The target is a lipoyl-binding domain-containing protein from Bacillaceae.

Target sequence: MIQETHTITSPCKGIIEKVLITEDSYVYEWEKLFFIKTSEGNMEEISVGASGTITSLRIKEGDFVSTESILALLKDDLLITGSD

Starting nanobody, numbered sequentially along the chain: QLQLQESGPGLVKPSETLSLTCTVSGGSISNSKYYWGWIRQPPGKGLEWIGHIKGSGSTLYNPSLENRVTISVDTSKNQFSLKLSSVTAADTAVYYCARGSVFRFSSSGSSFDYRGQGTLVTVSS

Backbone model:
């Protein structure tokens, strides 16, 4: 079994409003992970399209993030069938 | 180079189903690092995320539309599609197909990294 570690990054600029996961949590595809409140006041739901274990959580509620800010590291549980 | 091209009827009658296809070239819809989605922009309004799909068939839909939306893939043709049922004039918009990374998704649709040129779909009698 070969697993890769991926960075989960913010697609938007804002303040981390809520964190729904912890380090060592297993997450499922499209599970809600974070809420980010944008400067326009919109609440953005952040999720990812892969499953696996959160190996590092890089932010906390109240943190400011920008586009591409690292939110967490994910060790996915994909098997050696994968595409690039 | 990656290219996304929307196709389908530009005019749909109220209460009928809007149906669009996106043809992907320069990349594989089966690539597990990406999701493929639909966004729209009604006249004079901002972009609205409709939903998306992975090559595996896994979907996520905008909750405000989910009872009317079906997104599908056809990996043999390297295409994905949108069906939006029971349309009204409020569904008139420019529709775009798009790609995003599975490692960053936002429900606003701001997370897509490529999109097509768009196709206007008008709902009218």
């Amino acid at each position: 079994m070969i697993q890769e570690t991926h960075t989960i990054t913010s697609p938007c600029k804002g303040i981390i409003e809520k964190v729904l996961i912890t380090e060592d949590s297993y997450v499922y595809e499209w599970e809600k992970l974070f809420f980010i409140k944008t400067s326009e006041g919109n609440m953005e739901e952040i999720s990812v399209g892969a499953s696996g274990t959160i190996t590092s959580l890089r932010i906390k509620e109240g943190d400011f993030v920008s586009t591409e800010s690292i939110l967490a590291l994910l060790k996915d549980d994909l098997l050696i069938t994968g595409s690039d | 180079q990656l290219q996304l091209q929307e196709s389908g009827p530009g005019l749909v009658k109220p209460s009928e189903t809007l149906s669009l296809t996106c043809t992907v070239s320069g990349g594989s819809i089966s690539n597990s690092k990406y999701y493929w989605g639909w966004i729209r922009q009604p006249p004079g309004k901002g972009l609205e995320w409709i939903g998306h799909i992975k090559g595996s068939g896994s979907t996520l839909y905008n909750p405000s539309l989910e009872n009317r939306v079906t997104i599908s893939v056809d990996t043999s043709k390297n295409q994905f599609s949108l069906k939006l049922s029971s349309v009204t004039a409020a569904d008139t918009a420019v529709y775009y197909c798009a790609r995003g990374s599975v490692f960053r998704f936002s429900s606003s649709g701001s997370s897509f990294d490529y999109r097509g040129q768009g196709t206007l779909v008008t709902v009218s009698s």

Nothing here comes from measurement; every structure and every effect on binding is predicted.

How does predicted affinity change with F103Y, in the binder's CDR3?

It holds steady. The phenylalanine lies against target H6 and A50 and makes a backbone hydrogen bond with target T9. Tyrosine hydrogen-bonds to target H6 and D76 and rests on H6 and L74, but the A50 contact and T9 bond go, along with a few contacts elsewhere. Gains and losses may cancel. The starting design remains the incumbent, the best design so far and the base for each new round.

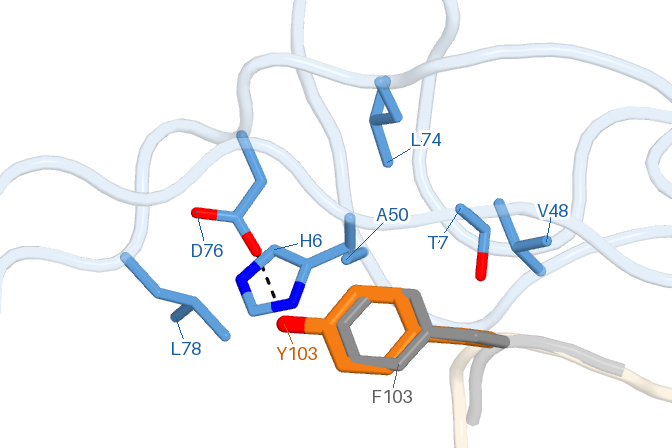
F103Y, with the old side chain gray, the new one orange and target residues blue, including H6, A50, L74 and D76. Throughout, dashed lines are the polar contacts of just the one model drawn; the text follows the consensus of the predictions, so the two can differ.

Please excuse the basic question, but what do F103D and S107K, both in CDR3, do to affinity?

They leave predicted affinity about where it was, and neither is kept. Aspartate retains the T9 backbone bond and hydrogen-bonds to target H6, but loses A50. Lysine trades serine's hydrogen bonds to the backbone of target E45 for a salt bridge with its side chain. Either substitution could be masking an effect of the other.

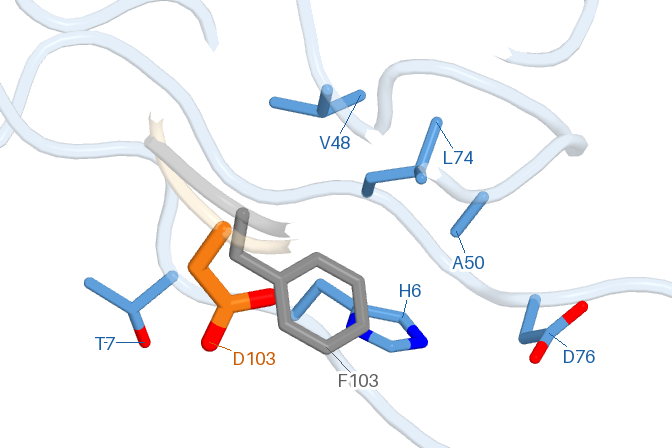
F103D among target H6, V48, A50, L74 and D76.

Does R104H, in CDR3, leave binding unchanged?

No, predicted binding goes down. Arginine forms a salt bridge with target E68, which a shorter, mostly neutral histidine is unlikely to replace. The variant cannot be placed reliably on the target, so its contacts are unknown. R104 stays.

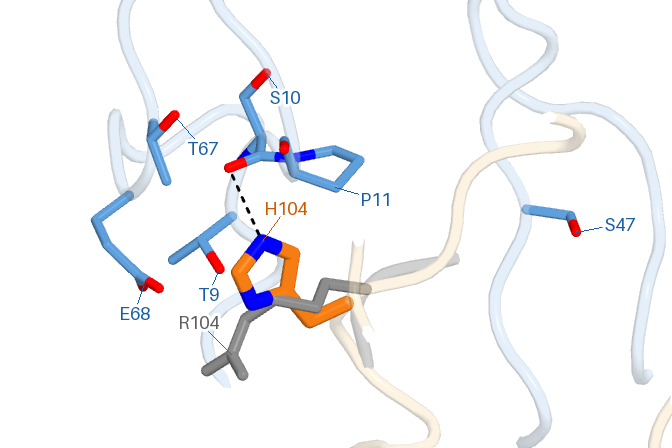
R104H near target T9, P11, T67 and E68.

What happens to predicted affinity with K33H in CDR1 and T59W in CDR2?

It stays level, and the incumbent stands. Lysine rests on target D84 and bonds to its backbone, whereas histidine finds no lasting partner. Binder position 59 only grazes target W30 as either threonine or tryptophan, so the larger ring adds little to the interface.

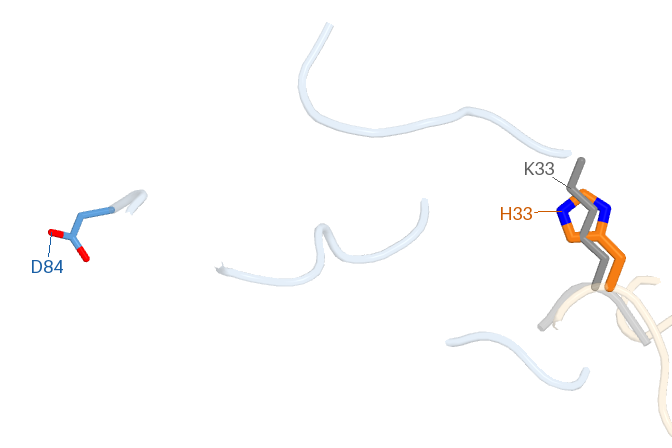
K33H with target D84.

What does R104S do to affinity for the target?

It leaves predicted affinity much the same and is not adopted. The salt bridge with target E68 disappears, but serine hydrogen-bonds to both the side chain and backbone of target T9. A small polar residue can apparently compensate by using a different partner.

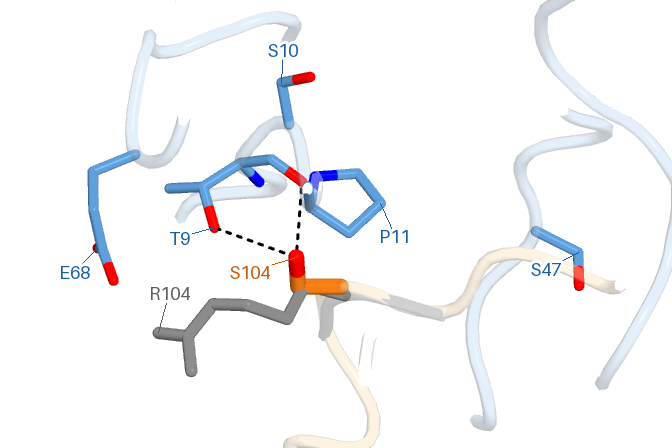
R104S near target T9, S10, P11 and E68.

Is binding unchanged by R104Y?

No, predicted binding weakens, and arginine is retained. Tyrosine has no positive charge to offer target E68, and the modelled complex is too uncertain to read. Since serine is tolerated, the lost salt bridge is probably not the whole reason; the rings of tyrosine and histidine may fit poorly here.

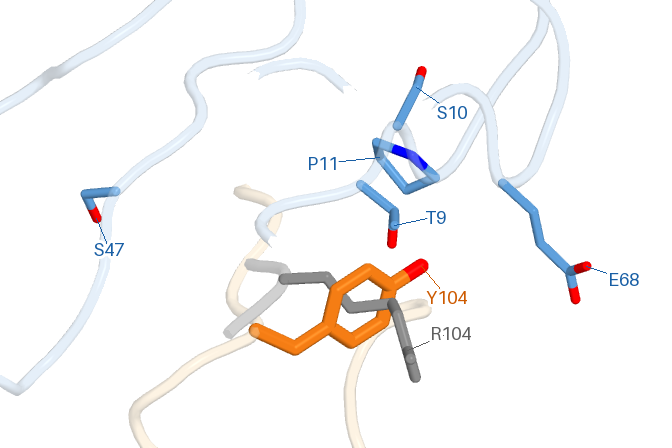
R104Y beside target T9, P11, S47 and E68.

How does predicted affinity respond to K33E in CDR1 together with S108D in CDR3?

It falls, and both are dropped. Glutamate loses lysine's hold on target D84. Binder S108 hydrogen-bonds to target E44 through its side chain and backbone, whereas aspartate puts a negative charge beside that carboxylate. Repulsion is a plausible cause, though this round does not separate the two substitutions.

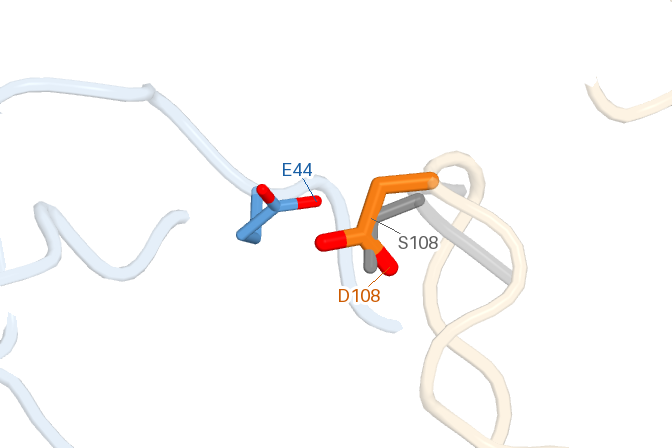
S108D with target E44.

What does S32Q, in CDR1, do to affinity?

It makes little predicted difference, so serine stays. Serine only brushes target S83, and glutamine only brushes target L78. At this edge of the interface, the longer polar side chain finds no firm partner.

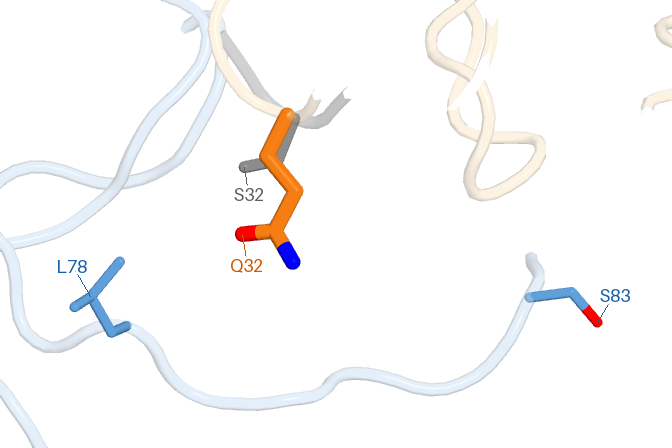
S32Q with target L78 and S83.

Does K33H on its own leave binding unchanged?

Yes, predicted binding is essentially unchanged, and so is the incumbent. Histidine again gives up the packing and hydrogen bond with target D84. With no second substitution to compensate, this suggests that the contact with the target's tail contributes little.

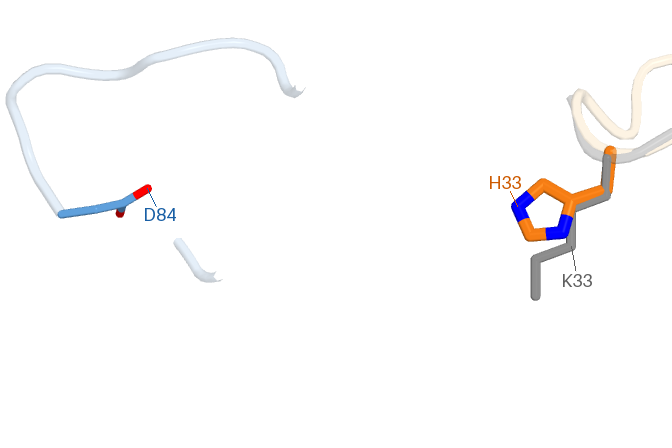
K33H beside target D84.

What change in predicted affinity follows F105V, in CDR3?

It rises, and this variant becomes the incumbent. Valine keeps phenylalanine's packing against target W30 and S47 and its backbone bond with S47, and adds contact with V48. A compact, beta-branched residue favors an extended backbone, which may suit pairing with this target strand. Binder R104 also gains contact with target T9, although several contacts lapse, including the salt bridge from binder K54 to target E29.

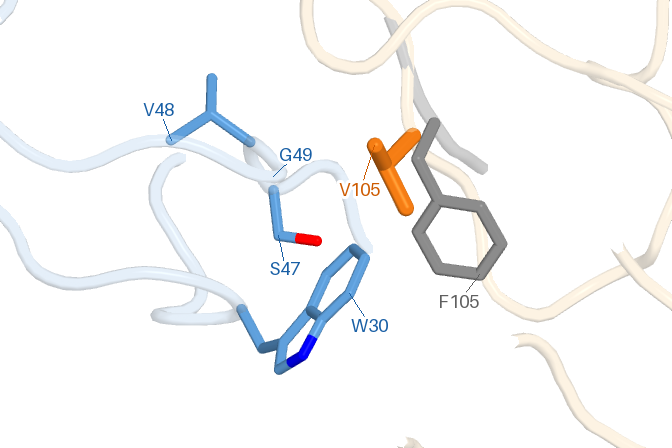
F105V among target W30, S47, V48 and G49.

May I ask what S58R, in CDR2, does to affinity?

It reduces predicted affinity and is set aside. Serine hydrogen-bonds to both E29 and W30 of the target. Arginine instead lies against E29 and forms a salt bridge with it, and binder K54 regains its own bridge there. The added charge pairing apparently cannot replace a small hydroxyl that serves two partners.

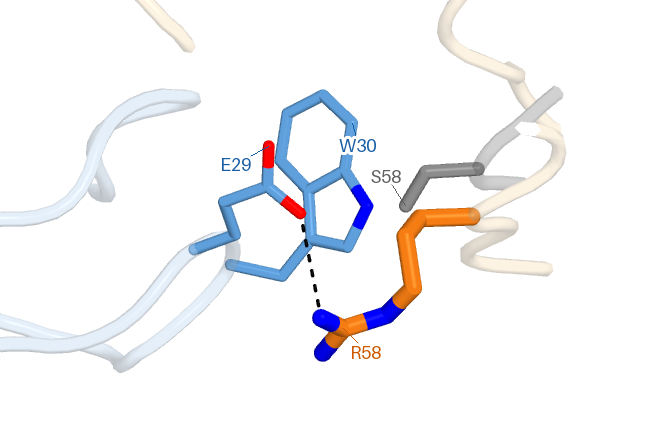
S58R with target E29 and W30.

Does binding stay the same with S106H, in CDR3?

No, predicted binding drops sharply, so the incumbent keeps its serine. That serine hydrogen-bonds to target E44, while histidine gives up the bond and presses against target P11 and I46. Neighboring binder R104 loses contact with target T9, suggesting that the ring crowds the loop.

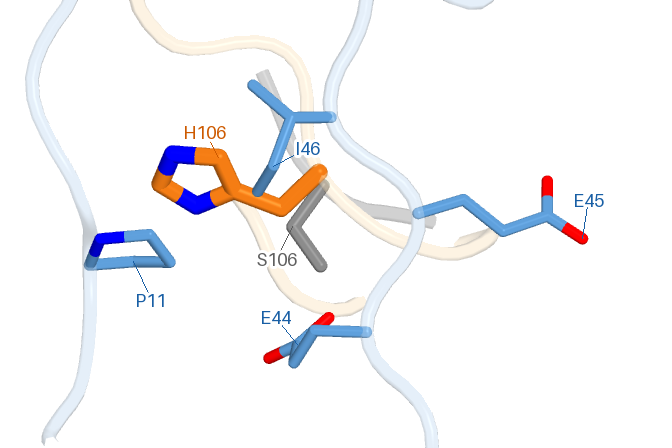
S106H among target P11, E44, E45 and I46.

How does predicted affinity change with F103Y now that V105 is in place?

It holds steady, and the substitution is not kept. Tyrosine preserves the packing on target H6 and L74 and the backbone bond with T9, while adding hydrogen bonds to H6 and D76. Those bonds may only repay the cost of taking the hydroxyl out of water.

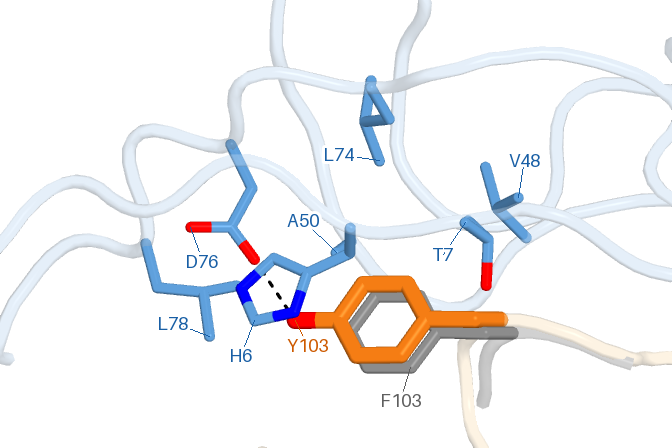
F103Y among target H6, V48, L74 and D76.

What does F103Y combined with S106G do to affinity?

The pair raises predicted affinity, and both join V105 in the incumbent. Tyrosine again bonds to target H6 and D76. Glycine loses serine's bond to target E44 and only skims the surface, but binder S107 gains hydrogen bonds to E44 and the backbone of E45. Since F103Y alone changes little, glycine appears to make the difference, perhaps by letting the loop settle along the strand. Whether it needs the tyrosine is untested.

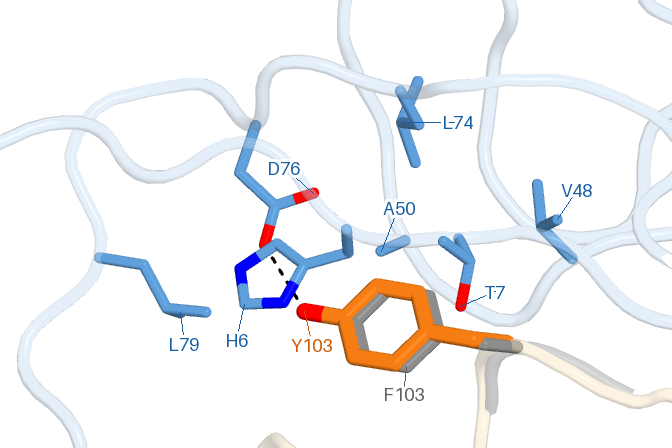
F103Y with target H6, A50, L74, D76 and L79.

Does Y35M, in CDR1, leave binding as it is?

No, predicted binding goes up, and M35 is carried forward. Both residues lie against target W30, and the only other change is that binder Y103 stops packing against target D76, so the contacts do not explain the gain. Flexible methionine may simply fit the indole ring more closely.

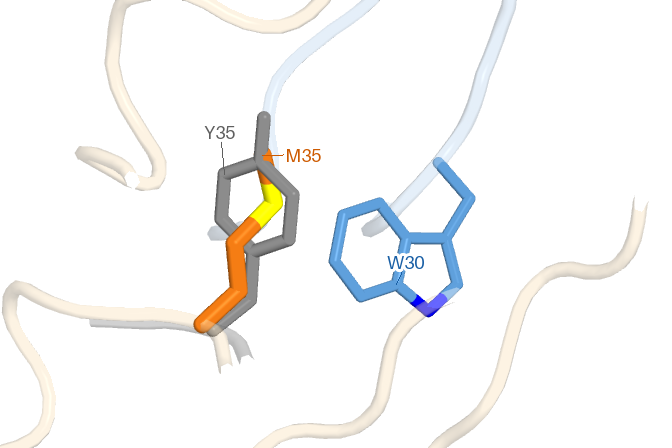
Y35M with target W30.

Where does Y103S take predicted affinity?

It falls, and tyrosine stays. Serine keeps a hydrogen bond to target H6 and the backbone bond with T9, but loses the D76 bond and the packing against H6, V48 and L74. Covering this patch seems to matter. Even the small aspartate, tolerated earlier alongside S107K, still rests on H6.

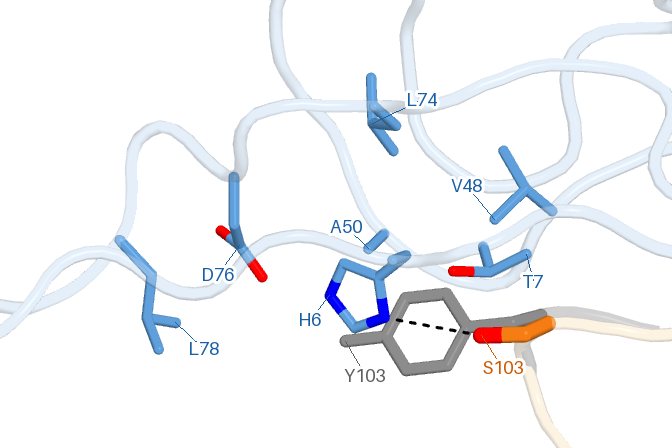
Y103S among target H6, V48, L74 and D76.

What do S58N in CDR2 and S108H in CDR3 do to affinity?

They reduce predicted affinity greatly, and neither is kept. Asparagine holds the hydrogen bond to target E29 but loses the one to W30. Histidine keeps both bonds to target E44 and adds bulk against it. The missing W30 bond echoes S58R, but either substitution, or both, could be responsible.

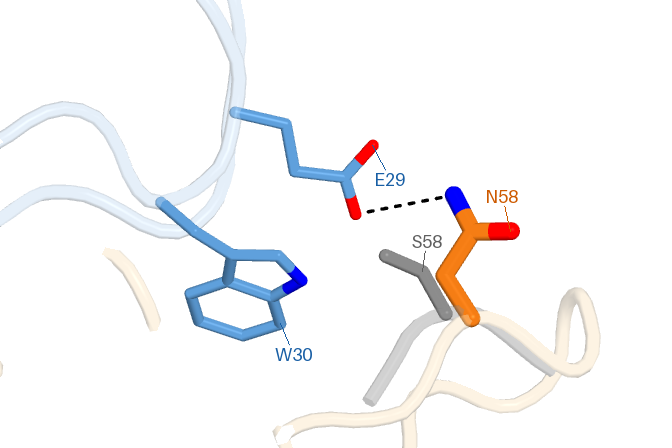
S58N with target E29 and W30.

Does G106H leave binding unchanged?

No, predicted binding goes down steeply, and glycine remains. Where glycine hardly meets the target, histidine pushes against P11 and I46. Binder Y103 loses its backbone bond with target T9, and binder R104 and H52 lose their packing on target P11 and W30 respectively, though R104 gains a bond to T9. As with S106H, the ring seems to displace its neighbors.

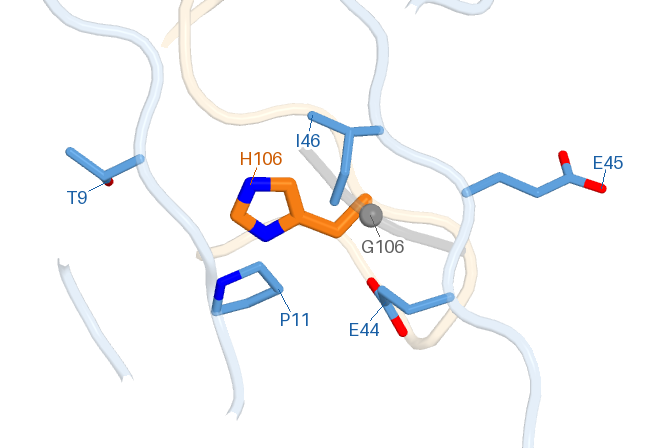
G106H among target T9, P11, E44, E45 and I46.

What becomes of predicted affinity with S107K alone?

It falls a long way, and the incumbent stands. Serine ties the loop to target E44 and E45 through several hydrogen bonds, while the lysine variant has no dependable modelled position. Lysine is tolerated alongside F103D in the starting design, so its cost seems to depend on context, perhaps on how the loop sits once it contains G106.

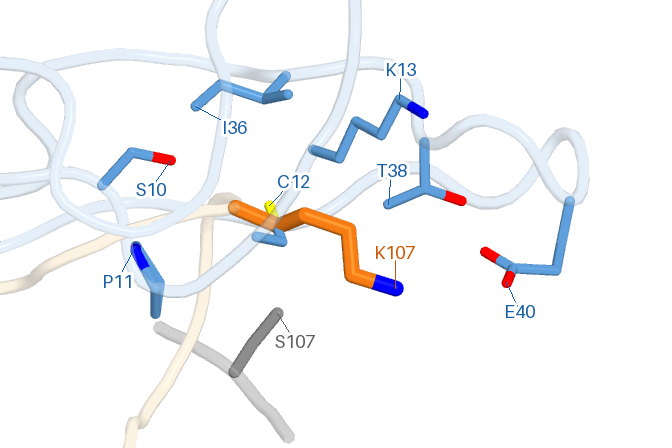
S107K, laid onto the earlier design's pose, with target S10, P11, C12, K13 and E40.

Which design comes out best overall?

It is the one carrying Y35M, F103Y, F105V and S106G. It is predicted to bind far better than the start, and its interface is modelled with confidence.

Final sequence: QLQLQESGPGLVKPSETLSLTCTVSGGSISNSKYMWGWIRQPPGKGLEWIGHIKGSGSTLYNPSLENRVTISVDTSKNQFSLKLSSVTAADTAVYYCARGSVYRVGSSGSSFDYRGQGTLVTVSS

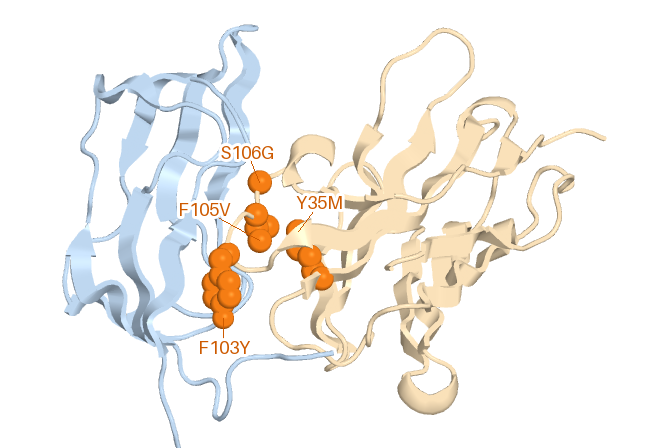
The whole final complex, with the target pale blue, the binder pale orange and the side chains that differ from the start as orange spheres.

What does this target want from a binder?

The predictions favor a CDR3 that pairs backbone to backbone with the target, using binder positions 102, 103, 105 and 107 against target G49, T9, S47 and E45 respectively. Along that loop they favor an aromatic ring at 103 to cover target H6, V48 and L74, compact valine at 105, glycine at 106, and serines at 107 and 108 to hydrogen-bond with target E44 and E45. Position 104 accepts arginine reaching target E68 or serine bonding to T9.

The other center of the interface is target W30, surrounded by binder M35, H52, K54, L60 and V105. Here the predictions prefer methionine to tyrosine at 35, and serine at 58, where it bonds to both W30 and target E29. Binder positions 32, 33 and 59 appear to offer little.

The predictions argue against rings at 104 or 106, serine at 103, longer side chains at 58, lysine at 107 in the final loop and, less certainly, a negative charge beside target E44. On this surface, an extra salt bridge or more bulk often seems to count for less than a side chain that lets the backbone lie close.